A histidine, clustered with others on the helices of a DinB family protein from Pinibacter, marks the site studied here, with a greasy patch and several loops nearby. The binder is a nanobody, numbered sequentially along its chain rather than by an antibody scheme. Every structure and outcome here is computed, and none is measured.

Target: MALNKAIIAELEHEAAGTRRVLNNLPEENLSWRPHEKSYTISYLAQHITQLPVWVVMTIKHPELDLSKGFDRKMAENKADILELFEEHLATAKDVLQNVTDEEMEEKWTLRNGDNVMFTLPRKIVLRYMVLNHIVHHRGQLTVYLRLLNIPVPGLYGPSADEK

Starting nanobody: EVKLVESGGGLVQPGGSLRLSCAASGSFAGFNKMGWYRQTPGKQRDLVADITDDGSTNYGDSVKGRFTISRDNTKNTVYLQMNSLKPEDTAVYYCYGMLPDYDMYWGQGTQVTVSS

Modelled complex:
Amino acid sequence: MALNKAIIAELEHEAAGTRRVLNNLPEENLSWRPHEKSYTISYLAQHITQLPVWVVMTIKHPELDLSKGFDRKMAENKADILELFEEHLATAKDVLQNVTDEEMEEKWTLRNGDNVMFTLPRKIVLRYMVLNHIVHHRGQLTVYLRLLNIPVPGLYGPSADEK
Amino acid sequence: EVKLVESGGGLVQPGGSLRLSCAASGSFAGFNKMGWYRQTPGKQRDLVADITDDGSTNYGDSVKGRFTISRDNTKNTVYLQMNSLKPEDTAVYYCYGMLPDYDMYWGQGTQVTVSS
């Protein structure tokens, strides 16, 4: 199976679950956090919306240089968070449509000016920085919802709130 | 929103000293790593120094032994003590902070000028 098709299928599946979690964000508690060293709901949700952007940076460029800066589109409320997630997801899927296995095997570099942080095959960057990260941070967010007594969607099967 | 604000830049004579400070604010968990890069016109940013939340430091070769980085995790503030300054240290100094996922934030920069 082509690597891009497998990644698109996984991204679509995980995005469906992620969308359900984001739909349950508590508009009145976006600044809440469970601990002073933890992310707020707002930051964590916004961070999740940014993860699909790594697909564009990884596929469309041979490297990303953090020292050049980039504009980040920030969302301040629940509706905008959901919209931004869908926008970034749609763009990520579009970029993946025609990526070859050869391109997926090519090395890709993350740098900060002259400081090379890593060089890895594109497929590995997408695995770690996009797919695994979405699931990881979504898991954190479901714990936040539980602590606030907000229903947690079923993701890989039923939850206590969704049979 | 995450914001980094530098202070302490300015004009200094060769051999002199400056202390830069960078305070972070916003709704975040605290940076795993904070530090400083510098940039001269037309060049890429060069690492000056950085420090992890547990105190591990890393220095650019051209500043080792002359610059010292430190941080106060309770204030989310990083400091750069710059001693024995040389004209080639003249640059815009940018504070940065990194969260665990290479989620980087930059300050607007502060000018350091070393000249007679």
């Amino acid at each position: 199976m082509a690597l891009n098709k497998a990644i698109i299928a996984e991204l679509e599946h995980e995005a469906a679950g992620t969308r359900r979690v984001l739909n349950n964000l508590p508009e009145e508690n976006l600044s809440w956090r469970p601990h002073e060293k933890s992310y707020t709901i707002s930051y964590l949700a916004q961070h999740i919306t940014q993860l699909p952007v790594w697909v564009v940076m990884t596929i469309k460029h041979p490297e990303l240089d953090l020292s050049k800066g980039f504009d980040r589109k920030m969302a301040e409320n629940k509706a905008d968070i959901l919209e931004l997630f869908e926008e970034h997801l749609a763009t990520a899927k579009d970029v993946l449509q025609n990526v070859t296995d050869e391109e997926m095997e090519e090395k890709w570099t993350l740098r900060n000016g002259d400081n090379v942080m890593f060089t890895l095959p594109r497929k590995i960057v997408l695995r770690y920085m996009v797919l695994n990260h979405i699931v990881h941070h979504r898991g954190q967010l479901t714990v936040y919802l539980r602590l606030l007594n907000i229903p947690v969607p079923g993701l890989y099967g039923p939850s206590a709130d969704e049979k | 929103e995450v914001k980094l604000v530098e202070s302490g830049g300015g004009l200094v004579q060769p051999g002199g000293s400056l202390r830069l400070s960078c305070a972070a604010s916003g709704s975040f968990a605290g940076f795993n790593k904070m530090g400083w890069y510098r940039q001269t016109p037309g060049k890429q940013r060069d690492l000056v120094a950085d420090i992890t939340d547990d105190g591990s430091t890393n220095y650019g070769d051209s500043v080792k032994g002359r610059f010292t980085i430190s941080r106060d995790n309770t204030k989310n503030t990083v400091y750069l003590q710059m001693n024995s300054l040389k004209p080639e240290d003249t640059a815009v100094y940018y504070c940065y902070g990194m969260l665990p996922d290479y989620d980087m934030y930059w300050g607007q920069g502060t000018q350091v000028t070393v000249s007679s």

At the outset, the nanobody's CDR3 reaches the target's His47, His133 and His137, CDR1 lies by the target's Ser38 to Thr40, and the framework touches the target's Ser67 and Asn112. Each variant mutates the working design, the best nanobody so far, and is compared with it.

Q: The binder's Tyr105, in CDR3, hydrogen-bonds to the target's Tyr43 and Arg72 and rests against that arginine. What does Y105W do?

A: Predicted affinity is about the same, so the starting design stays. Tryptophan keeps the bond to Tyr43, loses the one to Arg72, and lies against both and the target's Met74. Extra ring contact may offset the lost bond.

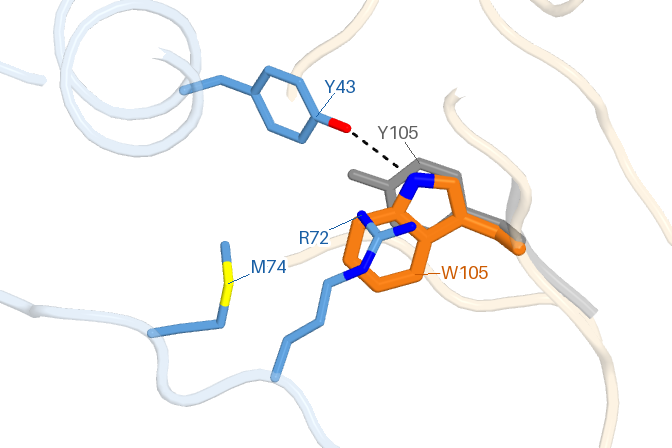
Y105W beside the target's Tyr43, Arg72 and Met74, with the old side chain gray, the new one orange and target residues blue. The close-ups each come from a single predicted structure, whose polar contacts are dashed; the text goes by what most predictions agree on, which may be fewer bonds.

Q: In CDR1, Gly30 has no steady contact. In CDR3, Met104 touches the target's Leu66 and Asn112, and its backbone bonds to the target's Arg72. How does G30R/M104I fare?

A: The pair is expected to help, and both mutations enter the working design. Ile104 keeps Leu66 and the backbone bond but leaves Asn112. Arg30 lands near the target's Lys37, a like charge. A stiffer, branched side chain may suit Leu66, though neither mutation can be credited alone.

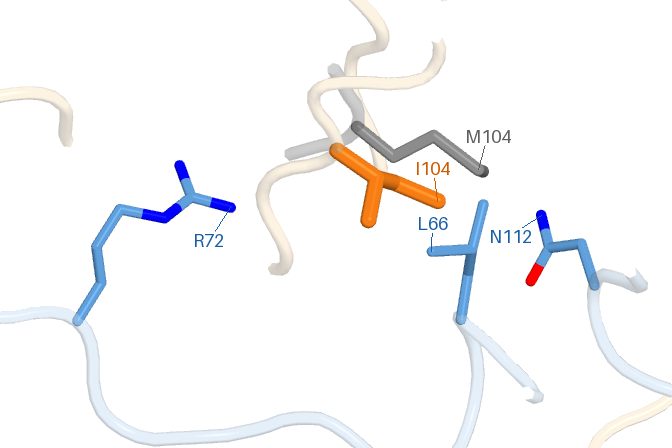
M104I with the target's Leu66, Arg72 and Asn112.

Q: The binder's Phe28 makes a backbone bond to the target's Arg33 and leans on its Tyr43, while neighbouring Ala29 touches the target's Ser38 and Tyr39. What comes of F28Y/A29S?

A: Little changes in predicted affinity, and neither mutation is kept. Tyr28 still meets Tyr43 but loses the Arg33 bond, and Ser29 shifts to the target's Lys37 and Ser38. This stretch of CDR1 seems to tolerate added hydroxyls.

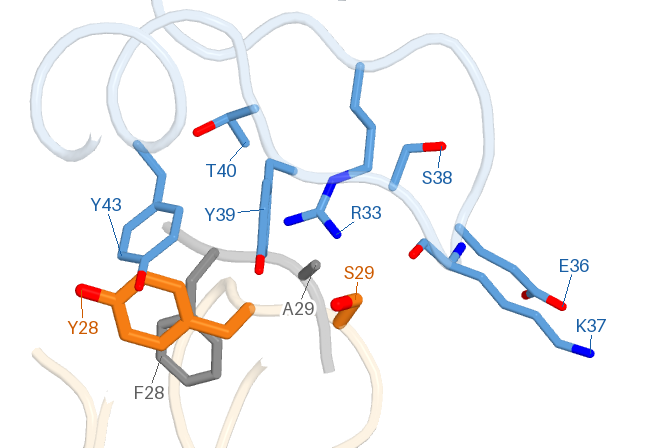
F28Y/A29S near the target's Arg33, Glu36 to Thr40, and Tyr43.

Q: The binder's Ser27 grazes the target's Arg33 and Thr40, and Ala29 touches Ser38 and Tyr39. In CDR3, Tyr102 fills the target's greasy patch of Trp54, Leu110, Met117, Phe118 and Met129. What about S27P/A29L/Y102L?

A: The set is expected to make little difference, and the working design stands. Leu102 retains only Met129. However, Pro27 gains a backbone bond to Thr40 and contact with the target's Tyr43, while Leu29 moves to the target's Glu36 and Lys37. Gains in CDR1 may mask a loss at the patch.

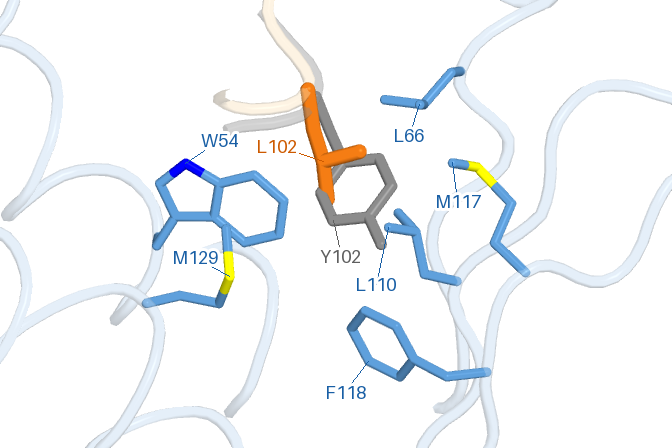
Y102L among the target's Trp54, Leu66, Leu110, Met117, Phe118 and Met129.

Q: The binder's Tyr96, at the base of CDR3, only brushes the target's Asn112. What happens with Y96I?

A: Predicted affinity is far lower, with no reliable placement of the nanobody, and the mutation is dropped. So faint a contact cannot explain this. Perhaps the ring supports the shape of CDR3.

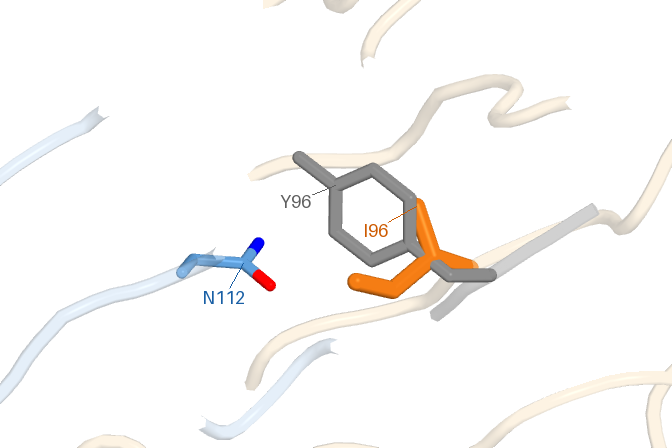
Y96I and the target's Asn112.

Q: The binder's Pro100 sits against the target's loop residue Tyr39. How does P100E turn out?

A: It is expected to help and joins the working design. Glu100 still touches Tyr39 and adds a hydrogen bond to it through its backbone. Proline lacks a backbone NH and restricts the chain, so the gain may owe more to freeing the backbone than to adding charge.

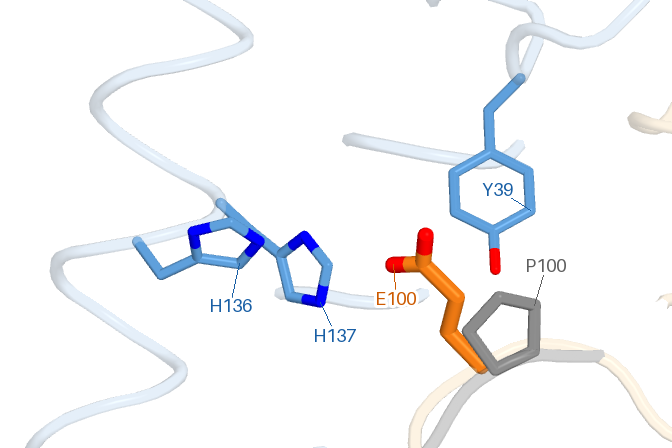
P100E with the target's Tyr39, His136 and His137.

Q: The binder's Ser27 is at the fringe of the interface, Met98 touches the target's Met117, and Ile104 meets the target's Leu66 and Arg72. What follows from S27Q/M98L/I104V?

A: Together they are expected to hurt badly, and none is retained. Gln27 stays peripheral and Val104 keeps the same partners, but Leu98 has no steady contact. Losing methionine's reach to Met117 is a plausible cause, although it is not tested alone.

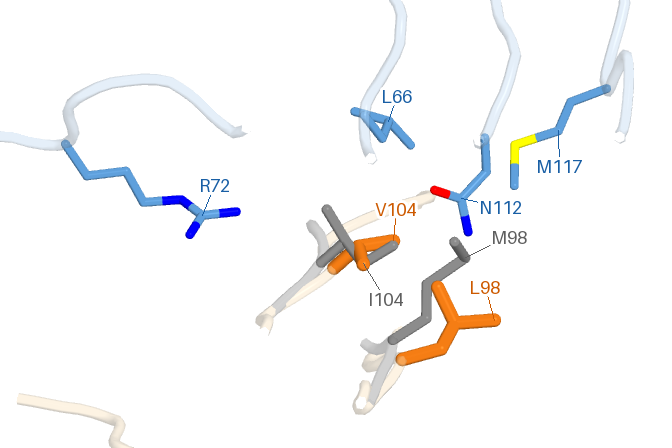
M98L/I104V near the target's Leu66, Arg72, Asn112 and Met117.

Q: The binder's Tyr102 covers the greasy patch, and Ile104 touches the target's Leu66. Between them, Asp103 bonds to the target's Tyr43, rests on its His47 and forms a salt bridge with its Arg72. Where does Y102L/D103T/I104L lead?

A: Predicted affinity is much lower, no dependable complex emerges, and the variant is set aside. Y102L is tolerated alongside the earlier CDR1 mutations, so suspicion falls on removing the acid at 103 or on altering adjacent residues together.

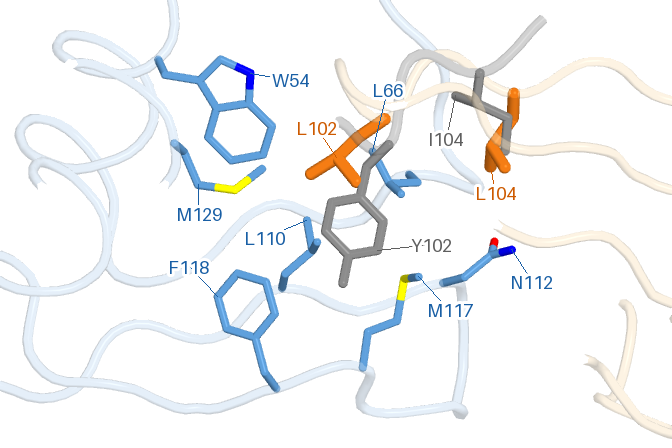
Y102L/I104L with the target's Trp54, Leu66, Leu110, Asn112, Met117, Phe118 and Met129.

Q: The binder's Leu99 lies against the target's Tyr39 and Tyr43, Asp101 hydrogen-bonds to the target's His47, His133 and His137, and Ile104 meets Leu66 and Arg72. What does L99G/D101G/I104M do?

A: It is expected to hurt greatly and is not kept. The glycines only skim the target, the bonds from position 101 vanish, and Met104 keeps Leu66 without the backbone bond to Arg72. Stripping side chains probably both empties the interface and loosens CDR3.

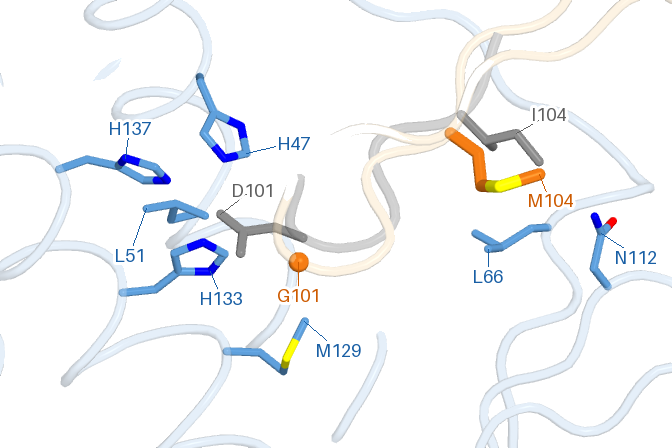
D101G/I104M amid the target's His47, Leu51, Leu66, Asn112, Met129, His133 and His137.

Q: With the binder's Tyr96 just reaching the target's Asn112, and Leu99 against the target's Tyr39 and Tyr43, how does Y96G/L99Y fare?

A: Predicted affinity is far lower, with no trustworthy binding arrangement, so the working design holds. Given Y96I, losing the ring at 96 may be enough, which leaves the effect of Tyr99 unknown.

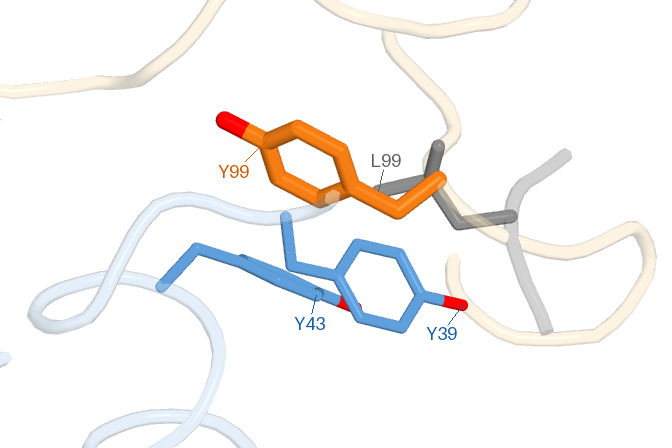
L99Y beside the target's Tyr39 and Tyr43.

Q: The binder's Asp101 faces the target's histidines, and Tyr102 its greasy patch. What results from D101L/Y102Q?

A: The pair is expected to hurt severely and is discarded. Leu101 moves onto the target's Leu110, Met117, Phe118 and Met129, and Gln102 bonds to its His133. The binder's Glu100 leaves the target's Tyr39 for His47 and His133. The loop seems to slip to match greasy with greasy and acid with histidine, apparently a poorer fit.

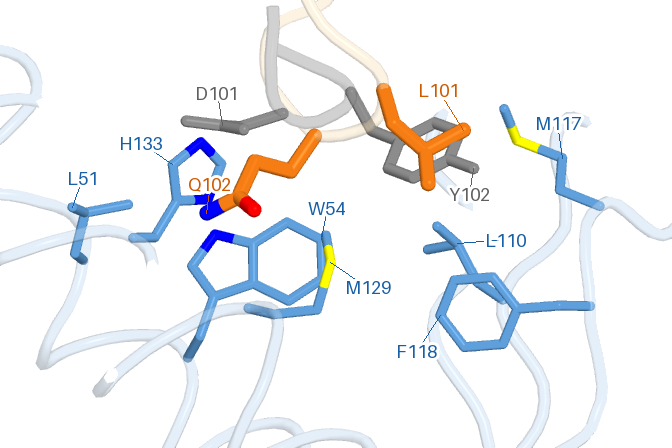
D101L/Y102Q among the target's Leu51, Trp54, Leu110, Met117, Phe118, Met129 and His133.

Q: The binder's Glu100 bonds through its backbone to the target's Tyr39, Tyr102 covers the patch, and Asp103 engages the target's Tyr43, His47 and Arg72. What of E100P/Y102F/D103L?

A: Predicted affinity is much lower, the nanobody finds no convincing position, and nothing is carried forward. Restoring proline reverses an earlier gain, and leucine offers no charge or hydrogen bond to the partners of Asp103. The mild change to phenylalanine cannot be judged separately.

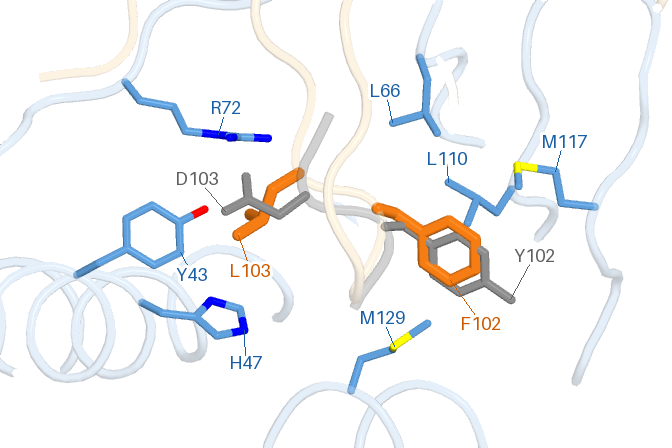
Y102F/D103L with the target's Tyr43, His47, Leu66, Arg72, Leu110, Met117 and Met129.

Q: The binder's Phe28 has a backbone bond to the target's Arg33, and Asp101 bonds to the histidine cluster. How does F28L/D101E turn out?

A: It is expected to hurt, though not drastically, and is left behind. Leu28 trades Arg33 for the target's Tyr43. Glu101 keeps the histidine bonds, but the binder's Glu100 loses the target's Tyr39 and Tyr102 loses its Met129. The longer acid may displace its neighbours, though F28L could also contribute.

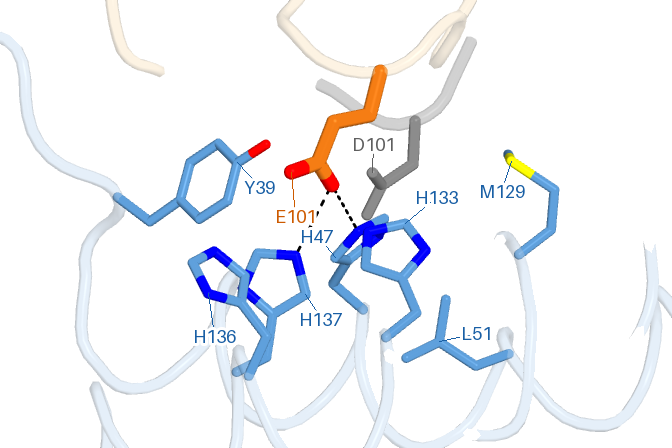
D101E near the target's Tyr39, His47, Leu51, Met129, His133, His136 and His137.

Q: The binder's Ser27 hardly reaches the target, Leu99 lies against the target's Tyr39 and Tyr43, and Tyr105 rests on its Arg72. What does S27Y/L99N/Y105W do?

A: Predicted affinity is higher, and the whole set enters the working design. Asn99 hydrogen-bonds to both tyrosines, while Tyr27 has no steady contact and Trp105 only faint ones. The binder's Asp101 takes over Tyr39 from Glu100 and gives up its bond to the target's His47. An amide suits tyrosine hydroxyls, making Asn99 a likely contributor, but it is not isolated.

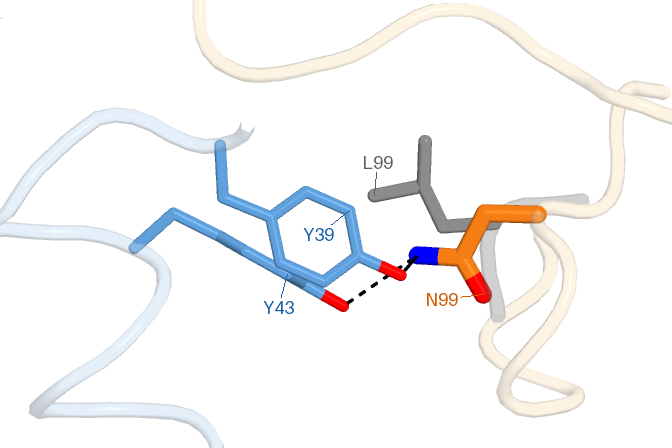
L99N with the target's Tyr39 and Tyr43.

Q: The binder's Asp101 now bonds to the target's Tyr39, His133 and His137 and touches its His47. What happens with D101V?

A: This single mutation is expected to hurt greatly, so aspartate stays. Val101 keeps only the contact with His47, and the binder's Ile104 loses its backbone bond to the target's Arg72. Valine is similar in size but cannot accept side-chain hydrogen bonds, which points to the carboxylate as the important feature.

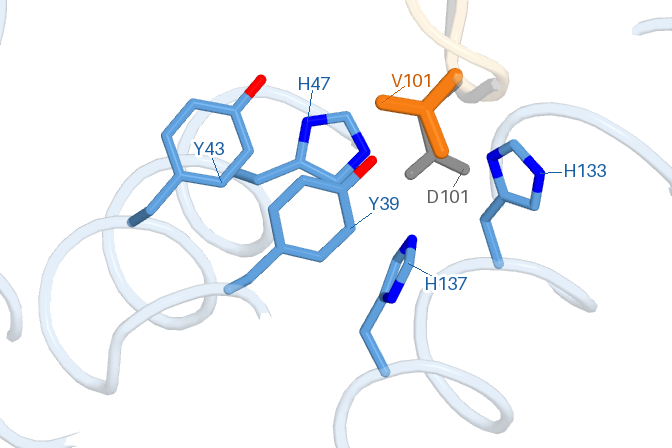
D101V among the target's Tyr39, Tyr43, His47, His133 and His137.

Q: Near that same Asp101, the binder's Asp103 now bonds to the target's Tyr43 and His47. How does D101V/D103G fare?

A: Predicted affinity is far lower, no credible complex is modelled, and the variant is rejected. D101V is already costly alone, and removing the other aspartate probably leaves the histidines with too little to hold.

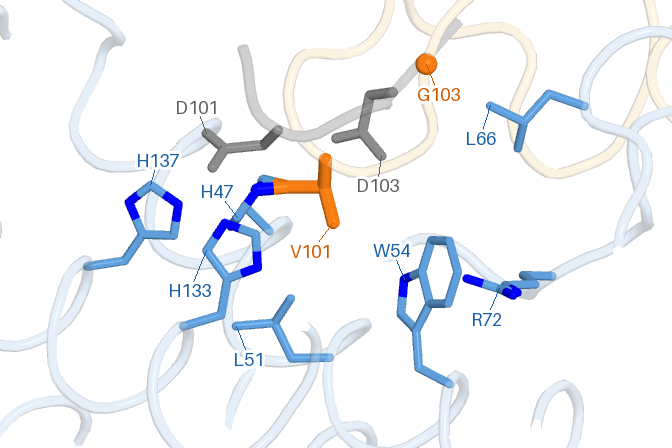
D101V/D103G with the target's His47, Leu51, Trp54, Leu66, Arg72, His133 and His137.

The best design carries S27Y/G30R/L99N/P100E/M104I/Y105W. Its predicted affinity is far higher than that of the start, and its modelled interface is moderately confident.

Final nanobody: EVKLVESGGGLVQPGGSLRLSCAASGYFARFNKMGWYRQTPGKQRDLVADITDDGSTNYGDSVKGRFTISRDNTKNTVYLQMNSLKPEDTAVYYCYGMNEDYDIWWGQGTQVTVSS

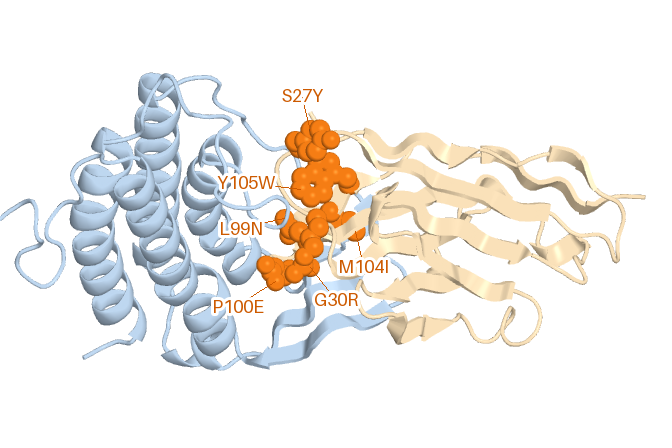
The whole final complex, with the target pale blue, the binder pale orange and side chains that differ from the start as orange spheres.

What does this target want? The predictions favor a CDR3 that presents a short acid at 101 to the target's His133, His137 and Tyr39, and another at 103 to its Tyr43 and His47. They favor an amide at 99 beside those tyrosines and a residue such as glutamate rather than proline at 100. Hydrophobic side chains complete the fit: methionine at 98 for the target's Met117, tyrosine at 102 for its greasy patch, and isoleucine at 104 for its Leu66. The evidence at 98, 99 and 102 to 104 comes only from combined mutations.

The binder's framework adds Tyr37, Gln44 to Leu47, and Trp106 against the target's Leu66, Ser67, Asn112 and Asp114, contacts that go untested. CDR1 and position 105 appear more forgiving. The predictions argue against greasy residues or glycine in place of either CDR3 aspartate, and against replacing the binder's Tyr96 with a nonaromatic residue, however little it touches the target.